The binder covers a patch of the Thermoplasma FeS cluster biogenesis domain-containing protein made up of a hydrophobic strand, the loop leading into it and a neighboring helix. All structures and outcomes described here reflect how a predictive model sees the interface, and none comes from an experiment.

Target sequence: MSSMSWIEVRVGSGNIMVDEDLVSEVRNQYIVLRTRMENGPCQDGMCQIIRQLDVSIEDQASDGMLFFGDQDIRIAMDGQTYRSINKGREIVKIRRGRSGLQVSGFTYVT

Starting minibinder, 72 residues: SEKEREREIKERKKEGIRLFNALRSAKEPGEIRNIARQIEEFVKENRAKGFEELSLLLEILEDLVKDAKENQ

In silico complex, binder last:
């Protein structure tokens, strides 16, 4: 059973909530968020574009990243990911999964 | 050339990202106002250049300045 406590990081009009159990794991590192685009179902020659949010722990963020959080939780993301969370007023939750970090609360179909 | 255009866009994106992160890190009201002014000037100048590749960044910066002014 994962922790029931969250650290909130405001991202414009949206929020990222990080499981408090992750703080010691990501100390001095970045939680990096990237958007991956996939083709979804097609209908009448029109295909859905599905945005998925990938999360990783990295020692450094690339020089094109926007930064959020503080010394306990450092989050980096590209501009497209920021816009999606901000415009969608998304609440994104990040926790430890069975084989890596797990993200939920983010689904975007164009 | 196309390489020179790409280099200019890259450098302008780098500066815009720096300004974004600087405003997010600023704590003193005077510093916040100064960086916000720099962002406004940056947005004005770069909209005049018309590089489509910058429009997302400029939108993000405008939203950041608006939020900073509402919290003053």
């Amino acid at each position: 059973m994962s922790s029931m406590s969250w650290i909130e990081v405001r991202v414009g009009s949206g929020n990222i909530m990080v499981d408090e159990d992750l703080v010691s794991e990501v100390r001095n590192q970045y939680i990096v968020l990237r958007t991956r685009m996939e083709n979804g179902p097609c209908q009448d020659g029109m295909c859905q574009i599905i945005r998925q949010l990938d999360v990783s722990i990295e020692d450094q963020a690339s020089d094109g990243m926007l930064f959020f959080g503080d010394q306990d939780i450092r989050i980096a993301m590209d501009g497209q990911t920021y816009r999606s969370i901000n415009k969608g007023r998304e609440i994104v939750k990040i926790r430890r999964g069975r084989s890596g970090l797990q993200v939920s609360g983010f689904t975007y179909v164009t | 050339s196309e390489k020179e255009r790409e280099r200019e866009i890259k450098e302008r994106k780098k500066e815009g990202i720096r300004l974004f992160n600087a405003l997010r890190s600023a704590k003193e009201p005077g510093e916040i106002r100064n960086i916000a002014r720099q962002i406004e000037e940056f947005v004005k100048e770069n909209r005049a250049k018309g590089f489509e590749e910058l429009s997302l960044l400029l939108e993000i910066l405008e939203d950041l300045v608006k939020d900073a002014k509402e919290n003053q």

Helix 1 of the binder meets the target's loop and strand through I17, F20, N21 and R24. Helix 3 faces the target helix through L56, E59 and I60. Each trial modifies the parent sequence, meaning the best design so far, and is compared with it.

Trial 1 makes E15Y in helix 1 and K66E in helix 3, replacing residues with no steady target contact. The pair is predicted to be neutral, and the parent sequence is retained. Neither new side chain engages the target, which probably explains the lack of effect.

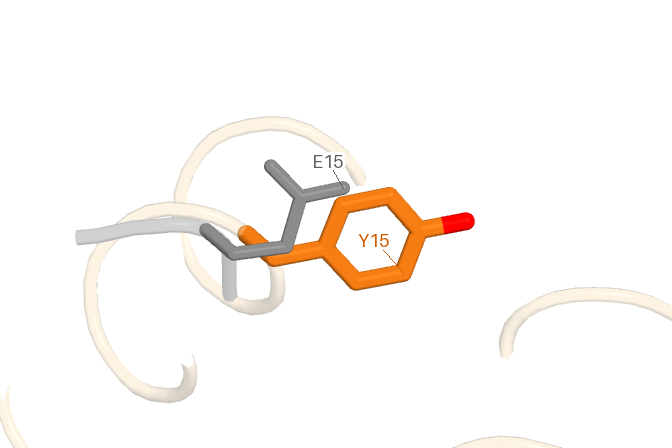
E15Y, with the old side chain gray and the new one orange; target residues, blue in other close-ups, are too distant to be drawn. Here and below, any dashes link polar atoms that lie close in one sampled model; the text follows the consensus of the predictions, so the two can differ.

Trial 2 combines I17Q, F20V and L56G. In the parent sequence, I17 rests against target G64 and L66, F20 against L66 and F68, and L56 against Q80 and R83. The variant ranks worse and is dropped. It cannot be placed reliably on the target, plausibly because three hydrophobic contacts become smaller or more polar at once.

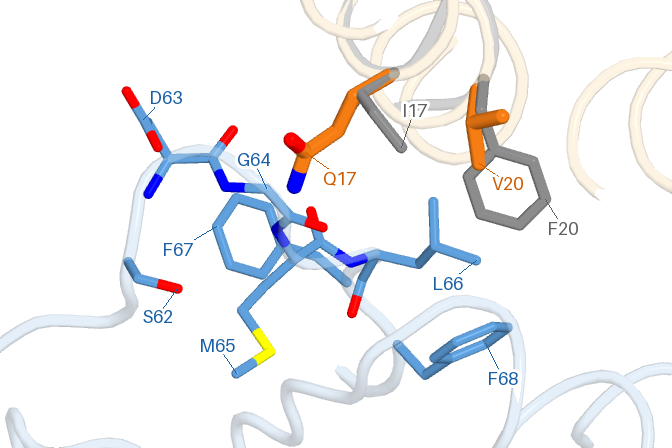
I17Q and F20V overlaid on the parent pose, beside target residues S62 to F68.

Trial 3 introduces I17R and N21S. Binder I17 touches target G64 and L66, while N21 hydrogen bonds to the backbone of target M65 and F67 and also lies against F67. Predicted affinity decreases, and no well-defined binding mode emerges. Serine may be too short to reach the backbone, and arginine may suit the nonpolar contact poorly, but their effects cannot be separated.

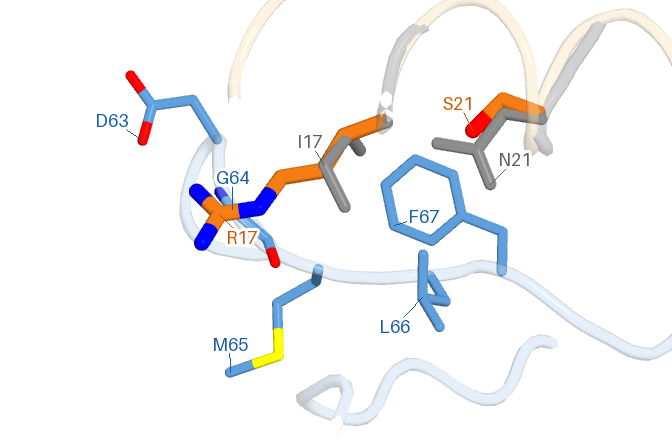
I17R and N21S overlaid on the parent pose, with target residues D63 to F67.

Trial 4 pairs I17V, at the contact with target G64 and L66, with R24G, which removes a side chain lying on target F68. The combination is computed to be unfavorable, and the binder's position becomes uncertain. Glycine offers little packing surface and tends to destabilize helices, so it is a plausible cause, although it is not tested alone.

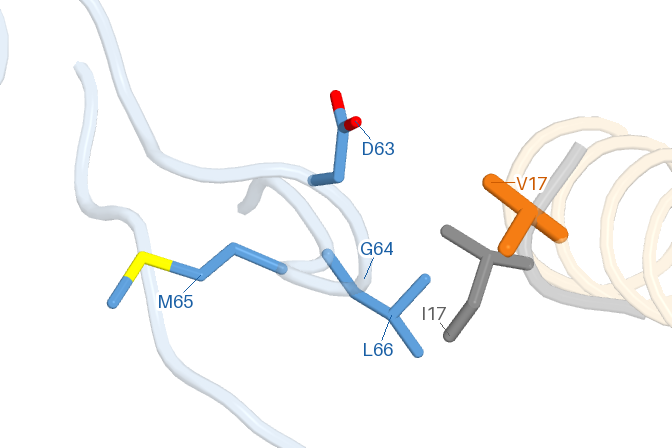
I17V next to target D63, G64, M65 and L66.

In trial 5, I17R and F20L alter the two helix 1 residues that share target L66, and L56I alters the contact with target Q80 and R83. The set is predicted to be deleterious. There is no dependable pose to inspect, but a charge near L66, loss of the aromatic ring and the different branching of isoleucine could each contribute.

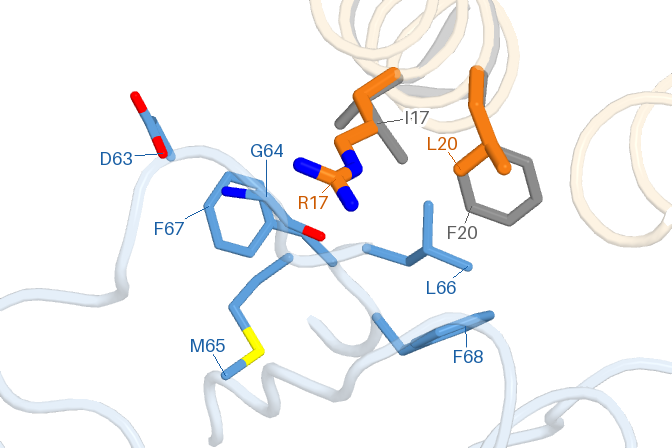
I17R and F20L superimposed on the parent pose, with target residues D63 to F68.

Trial 6 makes F20L, R24H and L56D. Binder F20 and R24 both touch target F68, and L56 meets Q80 and R83 on the target helix. This variant also ranks worse, with its placement unresolved. Aspartate might in principle pair with target R83, but any such gain appears to be outweighed, perhaps by poorer packing from both binder helices.

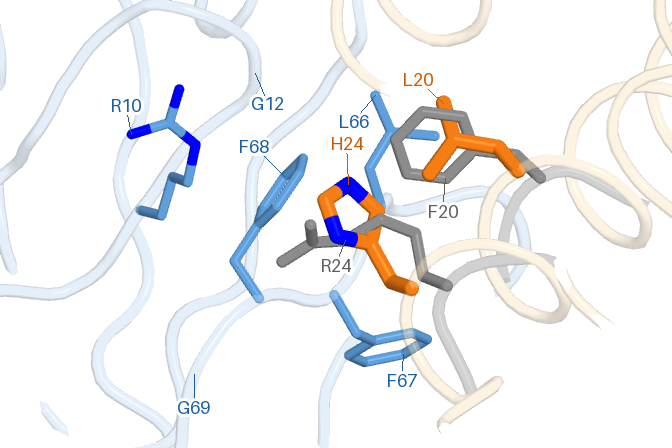
R24H and F20L near target R10, G12 and L66 to G69.

Trial 7 combines R12Q, N21K and L56Y. Binder R12 has no steady partner on the target, N21 bonds to the backbone of M65 and F67, and L56 contacts Q80 and R83. The substitutions are predicted to be damaging, and the complex is poorly defined. Lysine cannot both donate and accept hydrogen bonds as asparagine does, and tyrosine may be too bulky for the leucine site.

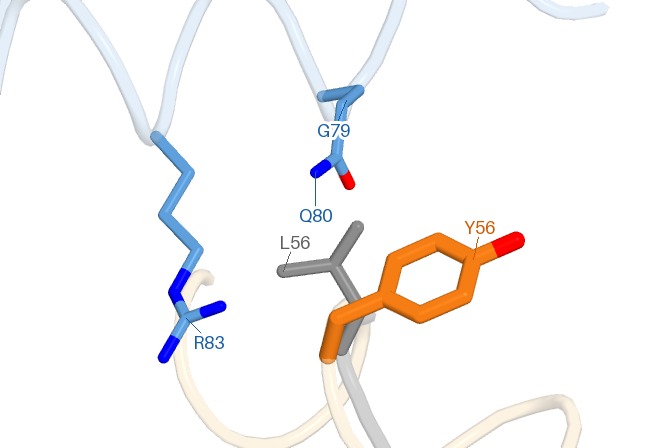
L56Y overlaid on the parent pose, facing target G79, Q80 and R83.

Trial 8 introduces F20E, R24L and E59K. Binder F20 and R24 cover target F68, and E59 forms salt bridges with target R83 and K87. Predicted affinity falls, so the starting design remains the parent sequence. The new contacts are uncertain, but the original arrangement would put a carboxylate on the hydrophobic strand and a lysine near positive charges, both probably at a cost.

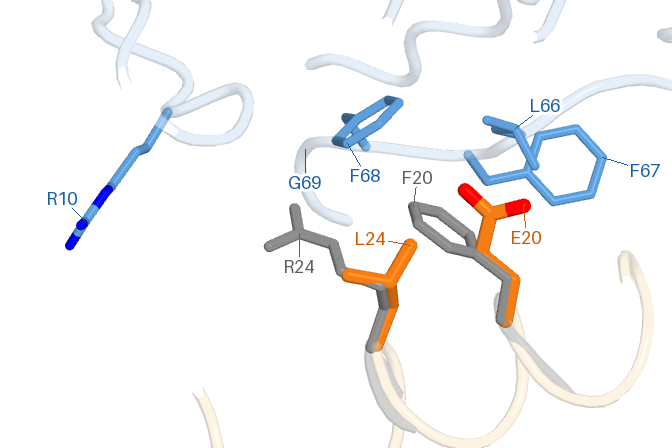
R24L and F20E superimposed on the parent pose, with target R10 and L66 to G69.

Trial 9 makes K14L and I17V in helix 1. Binder K14 has no steady target contact, whereas I17 touches G64 and L66. Predicted affinity increases, and both substitutions are carried forward. L14 now lies against target D63, V17 keeps the contacts of isoleucine, and binder L56 additionally reaches target G79. The added packing may explain the gain. Valine is evidently acceptable at position 17 here, which points further toward R24G as the problem in trial 4.

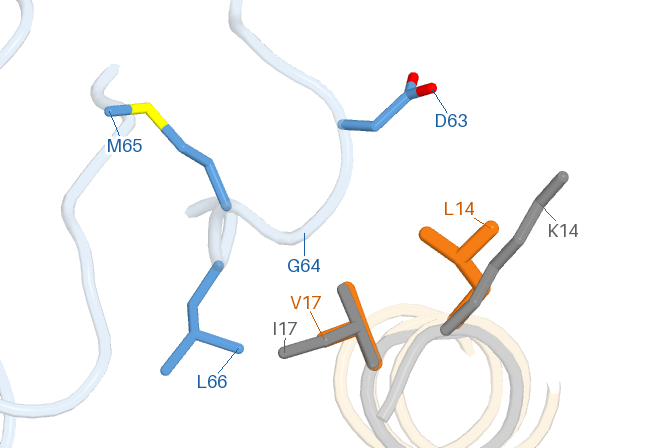
I17V and K14L beside target residues D63 to L66.

Trial 10 pairs R24Q, at the contact with target F68, with D67L, at a helix 3 position that has no steady target partner. The variant ranks far better and becomes the parent sequence. Q24 still touches F68, and L67 settles against target G12, while a salt bridge between binder D63 and target K87 is lost. Glycine leaves its backbone accessible to a nonpolar side chain, so L67 may usefully extend the interface, though the gain belongs to the pair.

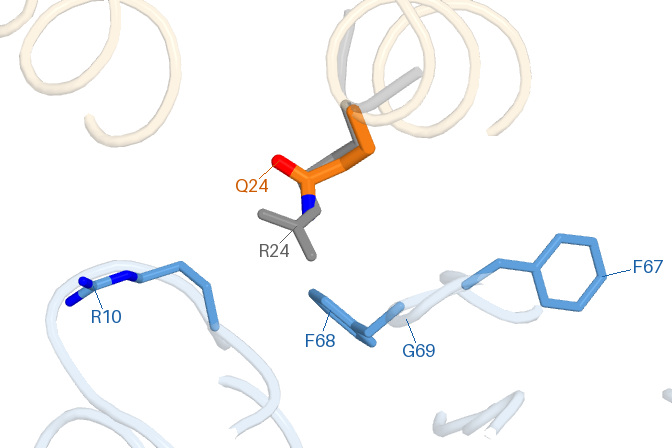
R24Q with target R10, F67, F68 and G69.

Trial 11 introduces F20M and N21W. In the current parent sequence, F20 contacts target L66, F68 and Y82, and N21 bonds to the backbone of M65 and F67. Predicted affinity decreases sharply, and the variant, which has no reliable docked position, is discarded. Methionine lacks the flat ring and tryptophan cannot reproduce the small amide, so both central contacts may be disrupted.

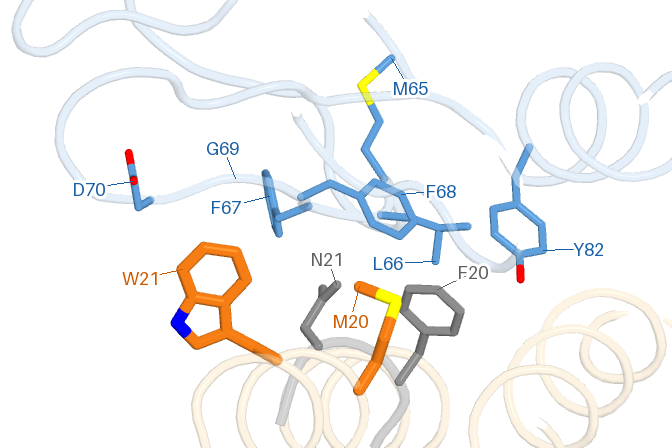
N21W and F20M among target residues M65 to D70 and Y82.

Trial 12 makes E59Q, L64A and K66E, all in helix 3. Binder E59 by now only grazes target K87, and L64 and K66 have no steady target contact. The set is predicted to be beneficial and joins the parent sequence. None of the new residues engages the target steadily, although binder N21 gains packing against target L66. The contacts at the substituted positions do not explain the improvement.

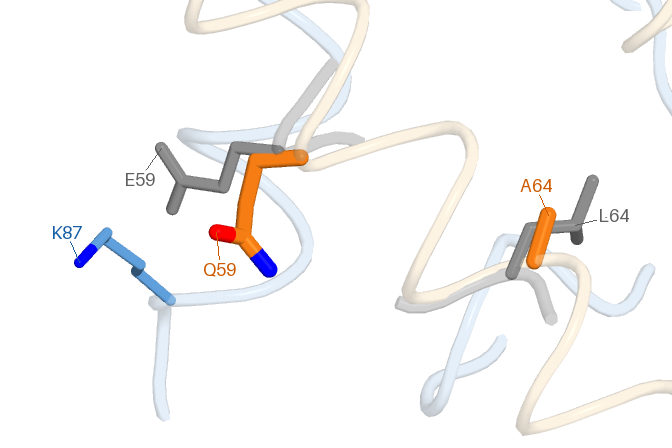
E59Q and L64A with target K87.

In trial 13, L14I changes the residue against target D63, and V17A shortens the one against target G64 and L66. The pair is predicted to be tolerated, ranking about level with the parent sequence, which is kept. I14 still touches D63, and A17 retains G64 but loses L66. This end of the interface appears to accept some variation in nonpolar size and shape.

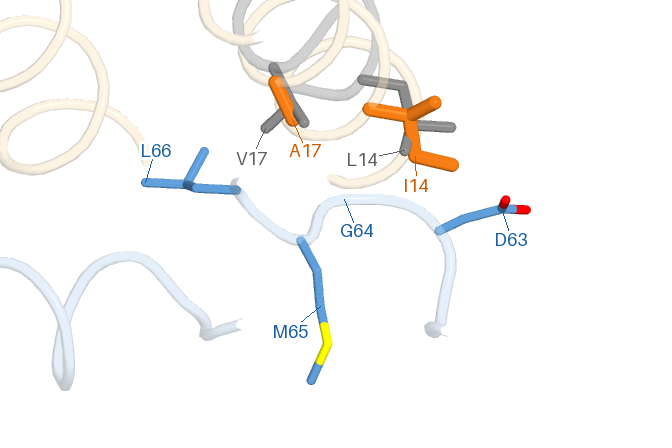
V17A and L14I beside target residues D63 to L66.

Trial 14 combines F20Y and L67F. Binder F20 sits on target L66 and F68, and L67 on target G12. The result is computed to be strongly unfavorable, with no trustworthy pose. Although both substitutions look conservative, the tyrosine hydroxyl may be buried without a partner, or the larger ring at position 67 may crowd the target loop.

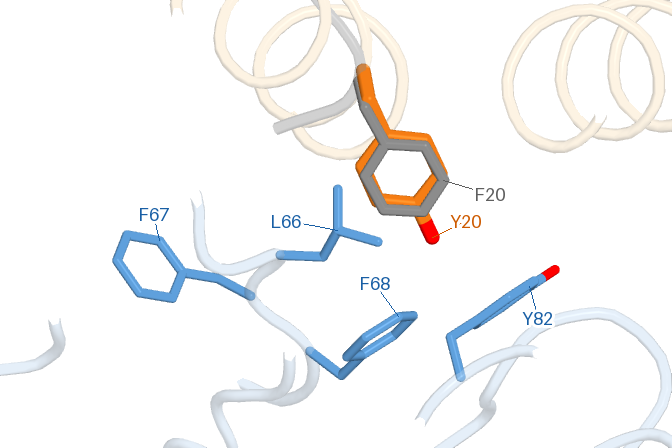
F20Y with target L66, F67, F68 and Y82.

Trial 15 makes L14M, I60Y and L67E. Binder L14 touches target D63, I60 fits among target L66, G79 and Y82, and L67 meets target G12. The variant ranks far worse, and its contacts cannot be assigned. Tyrosine may overfill the space between the target's strand and helix, and glutamate puts a charge where leucine provides packing.

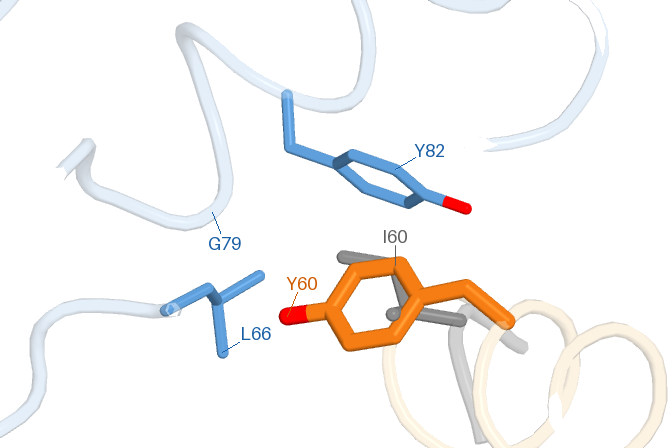
I60Y among target L66, G79 and Y82.

Trial 16 introduces F20L, at the contact with target L66 and F68, and L67G, at the contact with target G12. The pair is predicted to be highly deleterious and is not kept. The binder has no settled position, plausibly because both sites lose packing surface and glycine weakens helix 3.

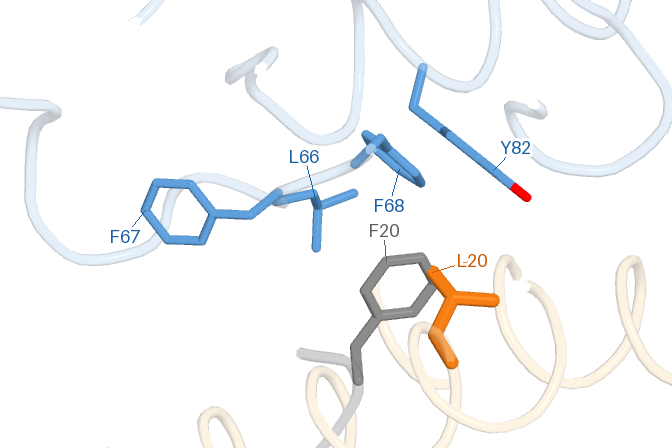
F20L with target L66, F67, F68 and Y82.

The best design is the product of trial 12. It carries K14L, I17V, R24Q, E59Q, L64A, K66E and D67L, ranks far better than the starting design, and has a confidently predicted interface.

Final sequence: SEKEREREIKERKLEGVRLFNALQSAKEPGEIRNIARQIEEFVKENRAKGFEELSLLLQILEDAVELAKENQ

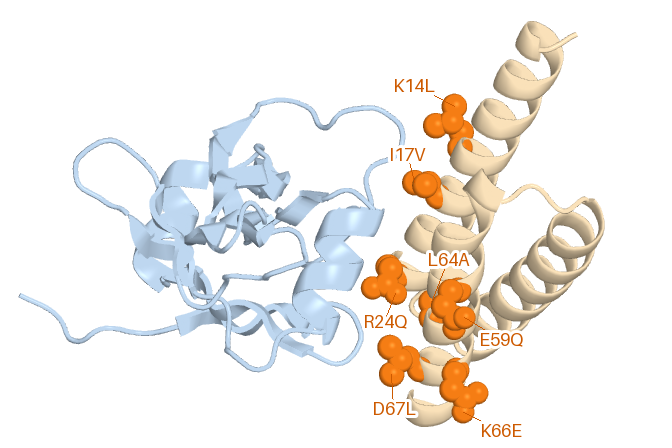
The whole final complex, with the target pale blue, the binder pale orange and the side chains that differ from the start as orange spheres.

Against this target, the predictions favor a mostly nonpolar face built around one polar contact to the backbone. At its center are phenylalanine at binder position 20, over target L66 and F68, and asparagine at 21, hydrogen bonded to target M65 and F67. Helix 3 adds isoleucine at 60, among target L66, G79 and Y82, and leucine at 56, against target R83. Every variant that alters one of these positions ranks worse, although always in combination with other substitutions.

At the edges, the predictions favor aliphatic side chains: leucine or isoleucine at binder position 14 against target D63, valine or alanine at 17 against target G64, and leucine at 67 against target G12. Glutamine is acceptable at 24 and 59, and the starting salt bridges to the target helix appear dispensable. The changes to avoid, as inferred from combined substitutions, are charges at 17, 20, 21 or 56, an acidic residue at 67, aromatic rings in place of the aliphatic residues at 56, 60 or 67, and glycine at helical positions that face the target.